# Reading an antibody interface with a DUF192 protein

The starting design is an antibody Fv, a pair of heavy and light variable domains, modelled against a DUF192 domain-containing protein from Betaproteobacteria. All structures and binding effects here are computed, not measured, and may be mistaken.

Target sequence: MTSKANTIIHDSTGQALVTKLRHADSYFTRLRGLIGSPPLALQEGILISPCKQVHTHFMKYSIDVVFLDKHLTVINKIEAMPPWRVSSYVAVARYVLELPAYTAQDLEPADQLRLETR

Starting design: VH: QVQLQQSGAEVKKPGESLKISCKGSGYNFDFVLIGWVRQMPGKGLEWMGIILMSNSFSRYSPSFQGQVTISADKSISTAYMQWSSLKASDTAMYYCARVGPKRTSGGYYEMTFGFDIWGQGTMVTVSS VL: DIQMTQSPSTLSASVGDRVTITCRASQSIGDKLAWYQQKPGKAPKLLIYQATSLQSGVPSRFSGSESGTEFTLTISSLQPDDFATYYCQQTNPTNSTFGQGTKLEIK

Predicted structure:
């Protein structure tokens, strides 16, 4: 990959789910996550890789959490995950996408996402 | 078994530094919150602070902010408390404890915020 | 800081007695309240979390209740093993406080 994607598209609708994508794909960025950050704005998201389990400790707002396999196929989701929670371990997940609460309402298991650079 | 094992008792002089440890076993330690509690001889329990093992993010009681350092090394499932310069008033029992999780129907664990697993304590004696 | 005022400081009772220990928060804390038992030379043991939930392995003679900012630990029929010091804790995860303790002594 010559550059990191900034956009996530929901294949079945063609709509951009995220246009300001952050990548947490290093040891340090995965540790930091969203702690100390302002709430994700509309069209923002963070893609954590590799990732099979997440937490919301020290957060001050709820988020949507989407577990994705290595092909960016939706495995499952948690809508409006409150602060001070730990997700279940999702063995088949390769990525977790974190979004503003209720942004993932139209995502269902087996839906396909794709990354784009714009 | 889920356990927290603390380092042994310490006898120190005022002005000396000290680092005590709290090692977890029997569970995945990455998302564990570890709290620290002081108990001075003959006195009650005092909440000192809390740390998240995965990233070392912490919060302190205002009474202990700047007095001690809480840290973690997740690679060995160990939390620490450290003093740069001990005082006689630091003589106390120091406990580490885990914030208890509770499984929910929502596909995640909730933190109950009660301390469900405690270390055995580390007695620190600082003679003036 | 939220102050936790625990009463009484000392309580004398006999085996078989029903005892209550009270903890009052200086402001609303919801259900973020835990109760602990501590015996001399031992670490505290969690009895009750979230004000009313009994911790696994704790005898059912222990119960917790809440009314506004007042929280109560009840032991329905005191056993010899129950003579100990009891603490409440308001469990705000970033700034928690304990009550000062209640020593439960044999009469």
């Amino acid at each position: 990959m010559t550059s990191k994607a900034n956009t996530i598209i929901h294949d079945s609708t063609g709509q951009a789910l995220v246009t300001k994508l952050r990548h947490a794909d290093s040891y340090f960025t995965r540790l930091r996550g969203l702690i100390g950050s302002p709430p994700l704005a509309l069209q923002e998201g963070i893609l954590i890789s590799p990732c099979k389990q997440v937490h919301t400790h020290f957060m001050k707002y709820s988020i949507d959490v989407v577990f994705l396999d290595k092909h960016l196929t939706v495995i499952n989701k948690i809508e409006a995950m409150p602060p001070w929670r730990v997700s279940s371990y999702v063995a088949v997940a390769r990525y977790v996408l974190e979004l503003p609460a209720y942004t993932a309402q139209d995502l269902e298991p087996a839906d396909q996402l794709r990354l784009e650079t714009r | 078994q889920v356990q927290l094992q603390q380092s042994g008792a310490e006898v120190k002089k005022p002005g000396e530094s000290l680092k005590i440890s709290c090692k977890g076993s029997g569970y995945n330690f990455d998302f564990v919150l570890i709290g620290w509690v002081r108990q001075m001889p003959g006195k009650g329990l005092e909440w000192m602070g809390i740390i998240l093992m995965s990233n070392s993010f912490s919060r302190y009681s205002p009474s202990f902010q700047g007095q001690v350092t809480i840290s973690a090394d997740k690679s060995i499932s160990t939390a620490y408390m450290q003093w740069s310069s001990l005082k006689a008033s630091d003589t106390a029992m120091y406990y580490c404890a885990r914030v208890g999780p509770k499984r929910t129907s929502g596909g995640y664990y909730e933190m109950t915020f009660g301390f469900d697993i405690w270390g055995q304590g580390t007695m620190v004696t600082v003679s003036s | 800081d939220i102050q936790m005022t625990q009463s009484p400081s000392t309580l004398s009772a006999s085996v078989g007695d029903r005892v209550t220990i009270t903890c009052r928060a200086s402001q609303s804390i919801g259900d973020k309240l835990a109760w602990y038992q501590q015996k001399p030379g031992k670490a505290p043991k969690l009895l009750i979390y979230q004000a009313t939930s009994l911790q696994s392995g704790v005898p059912s003679r222990f119960s917790g209740s809440e009314s506004g900012t007042e929280f109560t630990l009840t032991i329905s029929s005191l056993q010899p093993d129950d003579f100990a010091t009891y603490y409440c804790q308001q469990t705000n995860p970033t700034n928690s406080t304990f009550g000062q303790g209640t020593k439960l002594e044999i009469k």

Numbering is sequential along each chain, and antibody residues are marked heavy or light.

CDR-H3 runs along a target strand, where heavy G107, Y109 and M111 form backbone hydrogen bonds with target S88, V86 and W84, respectively. Heavy Y108 rests against target I78, M81, P82 and R85. CDR-H1 and CDR-H2 cover target H55, H57 and F58, while both chains gather around target W84.

Each trial mutates the template, meaning the best design so far, and is compared with it.

## Trial 1: heavy L33->G / I50->S / S54->T / G107->A

These mutations are predicted to be severely damaging, and no reliable pose emerges. Heavy L33 contacts target H57, F58 and W84 in the template, so glycine probably leaves a cavity. Alanine might also disturb the hydrogen bonds from heavy G107 to target S88, but the effects cannot be separated.

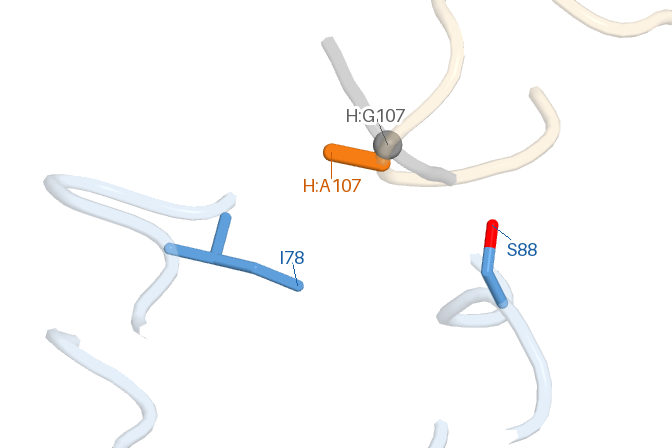
Heavy G107->A beside target I78 and S88, with the old side chain gray, the new one orange and target residues blue. Here and below, any dashes link polar atoms that lie close in one sampled model; the text goes by what most predictions agree on, which may be fewer bonds.

## Trial 2: heavy M111->W

The predicted effect is strongly negative. Heavy M111 fits against target H57 and W84, whereas the mutant cannot be placed with confidence. A rigid, bulky indole probably does not fit where flexible methionine does.

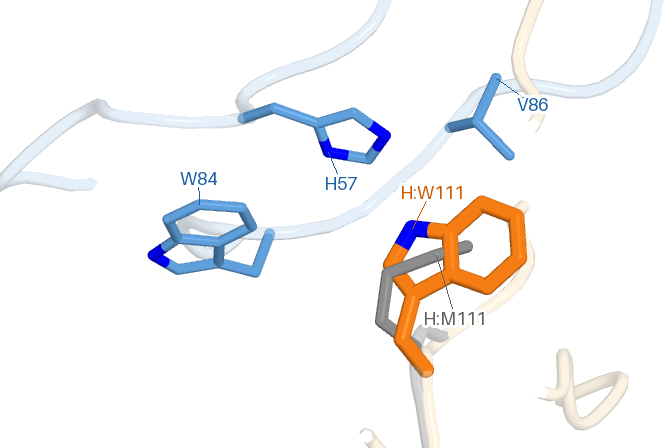
Heavy M111->W with target H57, W84 and V86.

## Trial 3: heavy F31->L / heavy I50->T / heavy R103->K / light P93->L

This combination is predicted to be very damaging. In the template, heavy F31 covers target Q53, H55 and V86, heavy R103 hydrogen-bonds to target S88, and light P93 meets target W84. Any of these contacts could suffer, but there is no dependable pose to inspect.

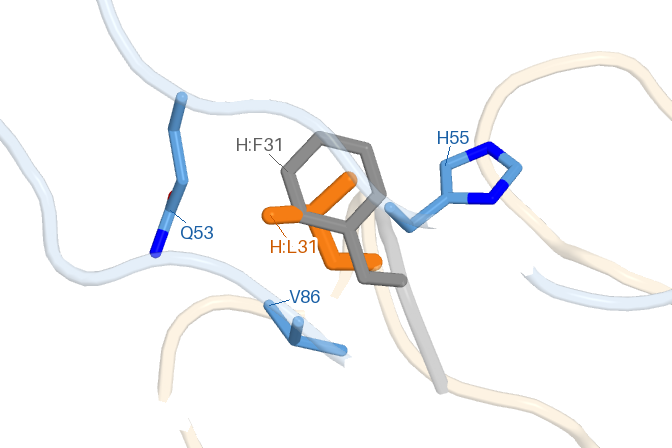
Heavy F31->L with target Q53, H55 and V86.

## Trial 4: heavy M53->P

Proline is predicted to be tolerated, with no real gain, so the template stays. Neither residue makes a lasting target contact. Heavy L33 loses touch with target H57, apparently at little cost.

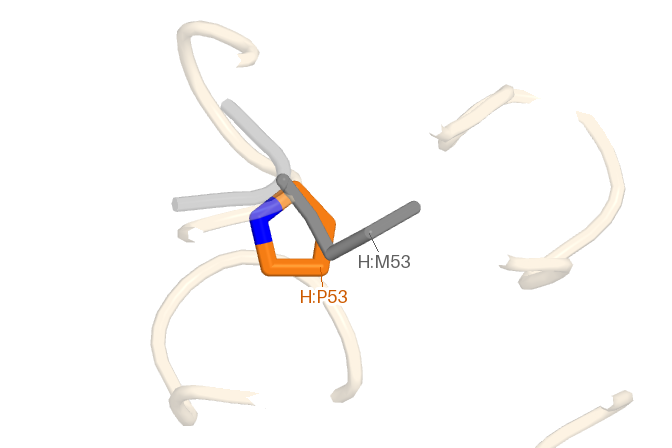
Heavy M53->P, with no target residue near enough to draw.

## Trial 5: light N92->T

This mutation is predicted to be advantageous and enters the template. Neither asparagine nor threonine steadily touches the target, but heavy E110 gains a salt bridge to target R85. The benefit may therefore be indirect, perhaps through a shift in the neighbouring loops.

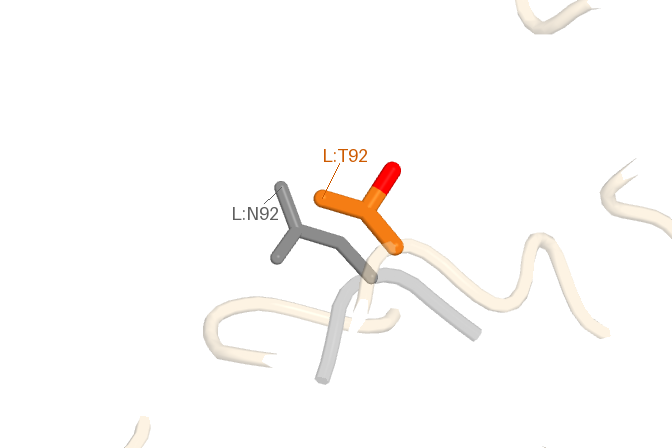
Light N92->T, with no target residue within drawing range.

## Trial 6: heavy R59->V

The predicted effect is neutral, and the template keeps arginine. Both side chains lie against target F58, suggesting that this contact needs nonpolar surface more than positive charge.

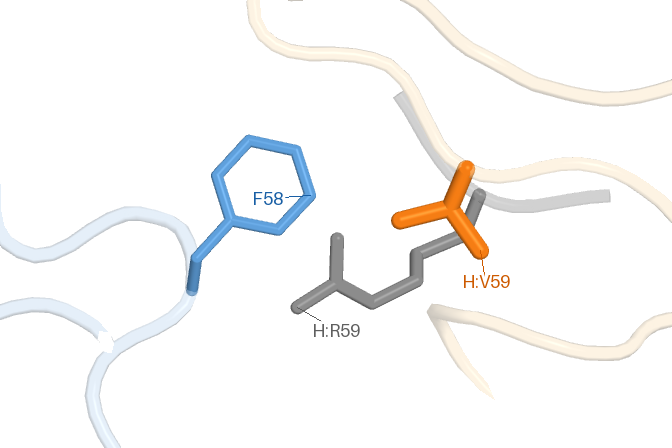
Heavy R59->V beside target F58.

## Trial 7: heavy N55->E / heavy F57->M / heavy E110->Q / light P93->M

Together, these have a strongly negative predicted effect. Yet packing expands: heavy E55 and F31 reach target Y27, heavy M57 reaches target L31, and heavy Y109 settles against target V86. Light M93 still meets target W84.

Heavy Q110, however, cannot keep the salt bridge to target R85, and heavy E55 puts a charge beside nonpolar target L31. Either cost might outweigh the added contact.

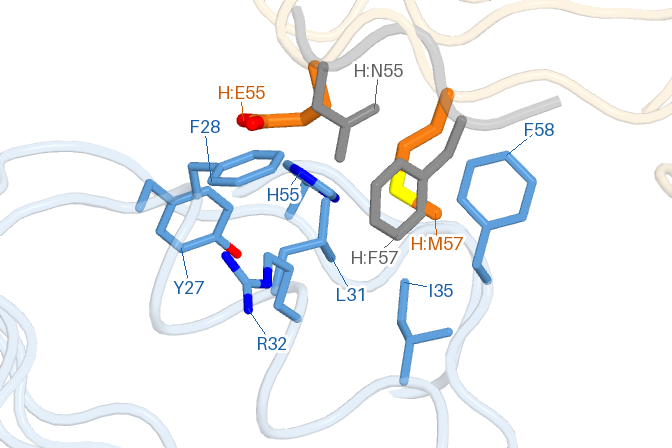
Heavy N55->E / F57->M near target Y27, L31, I35 and F58.

## Trial 8: heavy L33->N / L52->V / F57->L / R59->S

The set is predicted to be highly damaging. Heavy N33 hydrogen-bonds to target H57 but gives up leucine's contacts with target F58 and W84. Heavy V52 trades target H55 for W84, heavy L57 keeps the old partners, and heavy S59 only grazes target F58.

Elsewhere, heavy S54 gains a hydrogen bond to target H55, while heavy F31 loses its backbone bond to target H57. The new polar contacts seem a poor exchange for covering the aromatic rings.

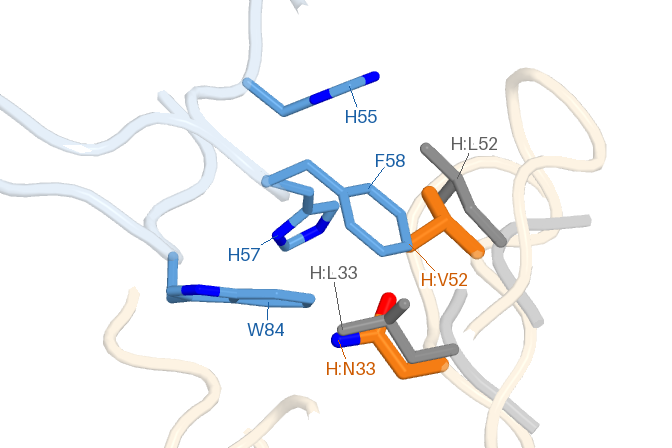
Heavy L33->N / L52->V with target H55, H57, F58 and W84.

## Trial 9: heavy M53->P

On the template carrying light T92, the predicted effect is negative. Proline again makes no lasting target contact, and heavy L33 again parts from target H57. Heavy N28 gains a hydrogen bond to target Q53, but heavy E110 loses its salt bridge to target R85. The template in trial 4 had no such bridge to lose, which may explain the difference.

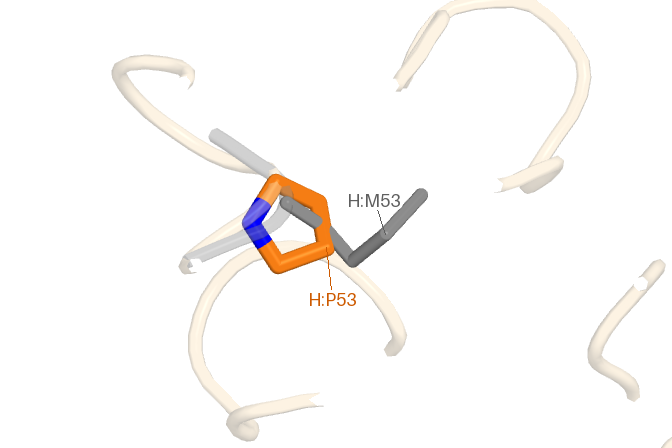
Heavy M53->P, with no target residue close enough to show.

## Trial 10: heavy L52->H / N55->Q / Y109->M / F113->V

These mutations are predicted to be severely damaging and leave the pose uncertain. Heavy L52 normally contacts target H55, H57 and F58, and heavy F113 leans on target W84. A more polar histidine and a smaller valine could undermine both patches.

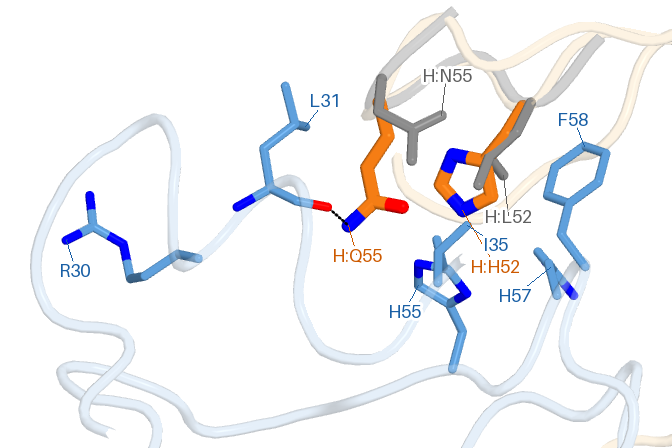
Heavy L52->H / N55->Q near target L31, I35, H55, H57 and F58.

## Trial 11: heavy F57->K / heavy S105->D / heavy G106->L / light N95->H

The predicted effect is positive, and all four mutations join the template. Heavy K57 keeps phenylalanine's contacts with target I35 and F58, plausibly through its long hydrocarbon stem. Heavy position 106 still only brushes target I78, while heavy 105 and light 95 remain without stable target partners. The contacts do not explain the gain.

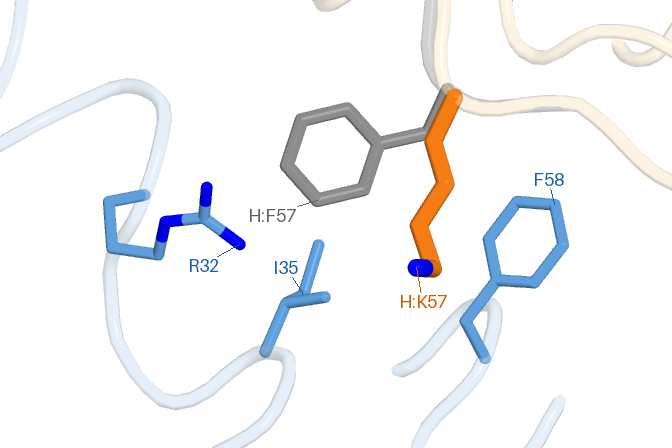
Heavy F57->K with target R32, I35 and F58.

## Trial 12: heavy L33->Y / K57->L / S58->W / Y108->F

This variant's predicted effect is strongly negative, with no trustworthy pose. Tyrosine may crowd the space heavy L33 fills beside target H57 and W84. Heavy position 58 also grows considerably and heavy Y108 loses its hydroxyl, so the cause remains open.

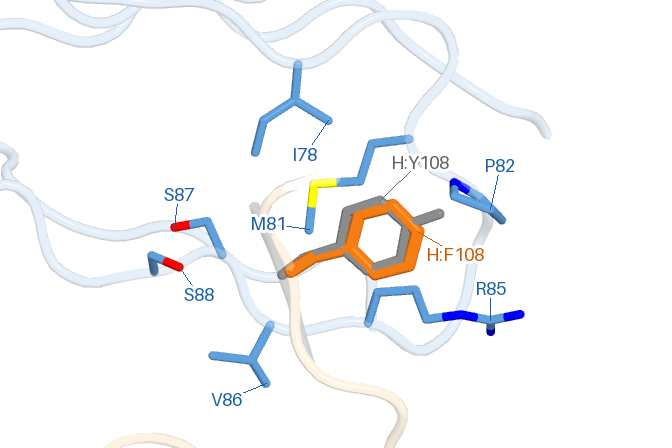
Heavy Y108->F near target I78, M81, P82 and R85.

## Trial 13: heavy L52->N / N55->Q / Y108->R / F113->H

The combination is predicted to be very damaging, and its placement is unresolved. More polar groups replace heavy L52 at target F58, heavy Y108 at target I78 and M81, and heavy F113 at target W84. Hydrophobic packing probably suffers, and heavy R108 might also repel target R85.

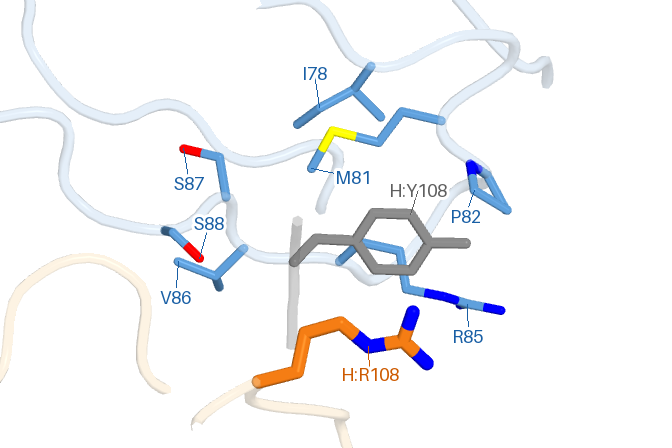
Heavy Y108->R, laid onto the template's pose, near target I78, M81, P82 and R85.

## Trial 14: heavy M53->P / S58->T / P101->A / R103->D

These mutations are predicted to be advantageous and are all carried forward. Heavy positions 53 and 101 still lack stable target contacts, heavy T58 grazes target F58 as serine did, and heavy D103 drops arginine's marginal contact with target S88.

Elsewhere, heavy F31 gains target V54 and heavy L52 regains target H55, while heavy L33 loses target H57. The loops may be settling differently. Proline at heavy 53, earlier tolerated and then damaging, now belongs to a favorable set, though its own contribution is unknown.

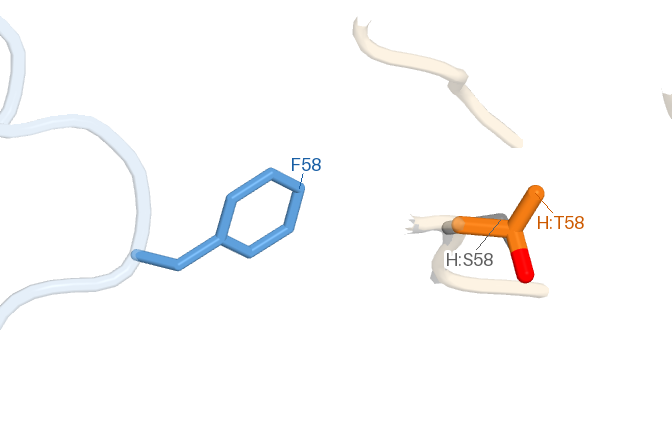
Heavy S58->T beside target F58.

## Trial 15: heavy F31->R / G107->I / Y108->L / Y109->I

The predicted effect is sharply negative, and no convincing pose is found. Heavy F31 and Y108 lose rings that cover broad patches of the target. Branched side chains at heavy 107 and 109 might also disturb backbone pairing with target S88 and V86.

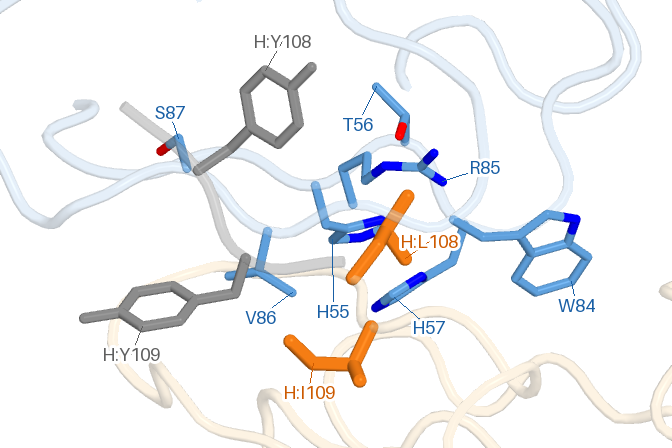
Heavy Y108->L / Y109->I, laid onto the template's pose, near target H57, W84, R85 and V86.

## The resulting design

The best design comes from trial 14 and is predicted to be far better than the start, with a confidently modelled interface. It carries heavy M53->P / F57->K / S58->T / P101->A / R103->D / S105->D / G106->L and light N92->T / N95->H.

Final design: VH: QVQLQQSGAEVKKPGESLKISCKGSGYNFDFVLIGWVRQMPGKGLEWMGIILPSNSKTRYSPSFQGQVTISADKSISTAYMQWSSLKASDTAMYYCARVGAKDTDLGYYEMTFGFDIWGQGTMVTVSS VL: DIQMTQSPSTLSASVGDRVTITCRASQSIGDKLAWYQQKPGKAPKLLIYQATSLQSGVPSRFSGSESGTEFTLTISSLQPDDFATYYCQQTTPTHSTFGQGTKLEIK

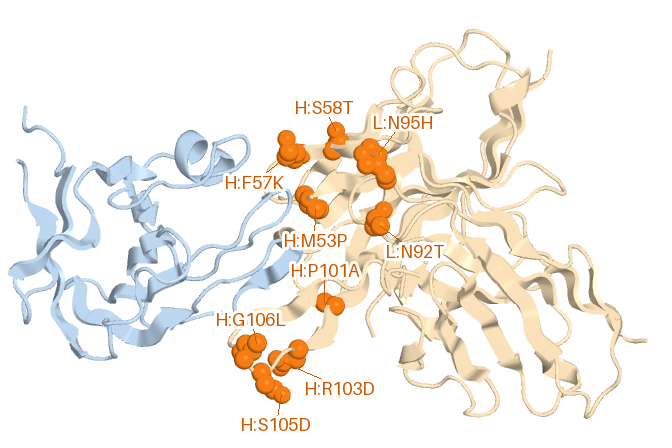
The whole final complex, with the target pale blue, the binder pale orange and side chains that differ from the start as orange spheres.

## What this target wants from a binder

The predictions favor well-fitted nonpolar side chains around target H57, F58 and W84: leucines at heavy 33 and 52, flexible methionine at heavy 111 and an aromatic ring at heavy 113, supported by light P93 and T94. They also favor keeping aromatic heavy F31 and Y108, the backbone pairing of heavy G107, Y109 and M111, and an acidic heavy 110 opposite target R85. Heavy 57 and 59 appear more permissive, accepting lysine and valine, respectively, while still touching target F58.

The predicted gains come from mutations at or beyond the interface's edge that preserve this core. Avoid tryptophan at heavy 111, and be wary of shrinking, enlarging or adding polarity to the other core side chains. Those wider cautions are less certain, because they rest on mutations tried in groups.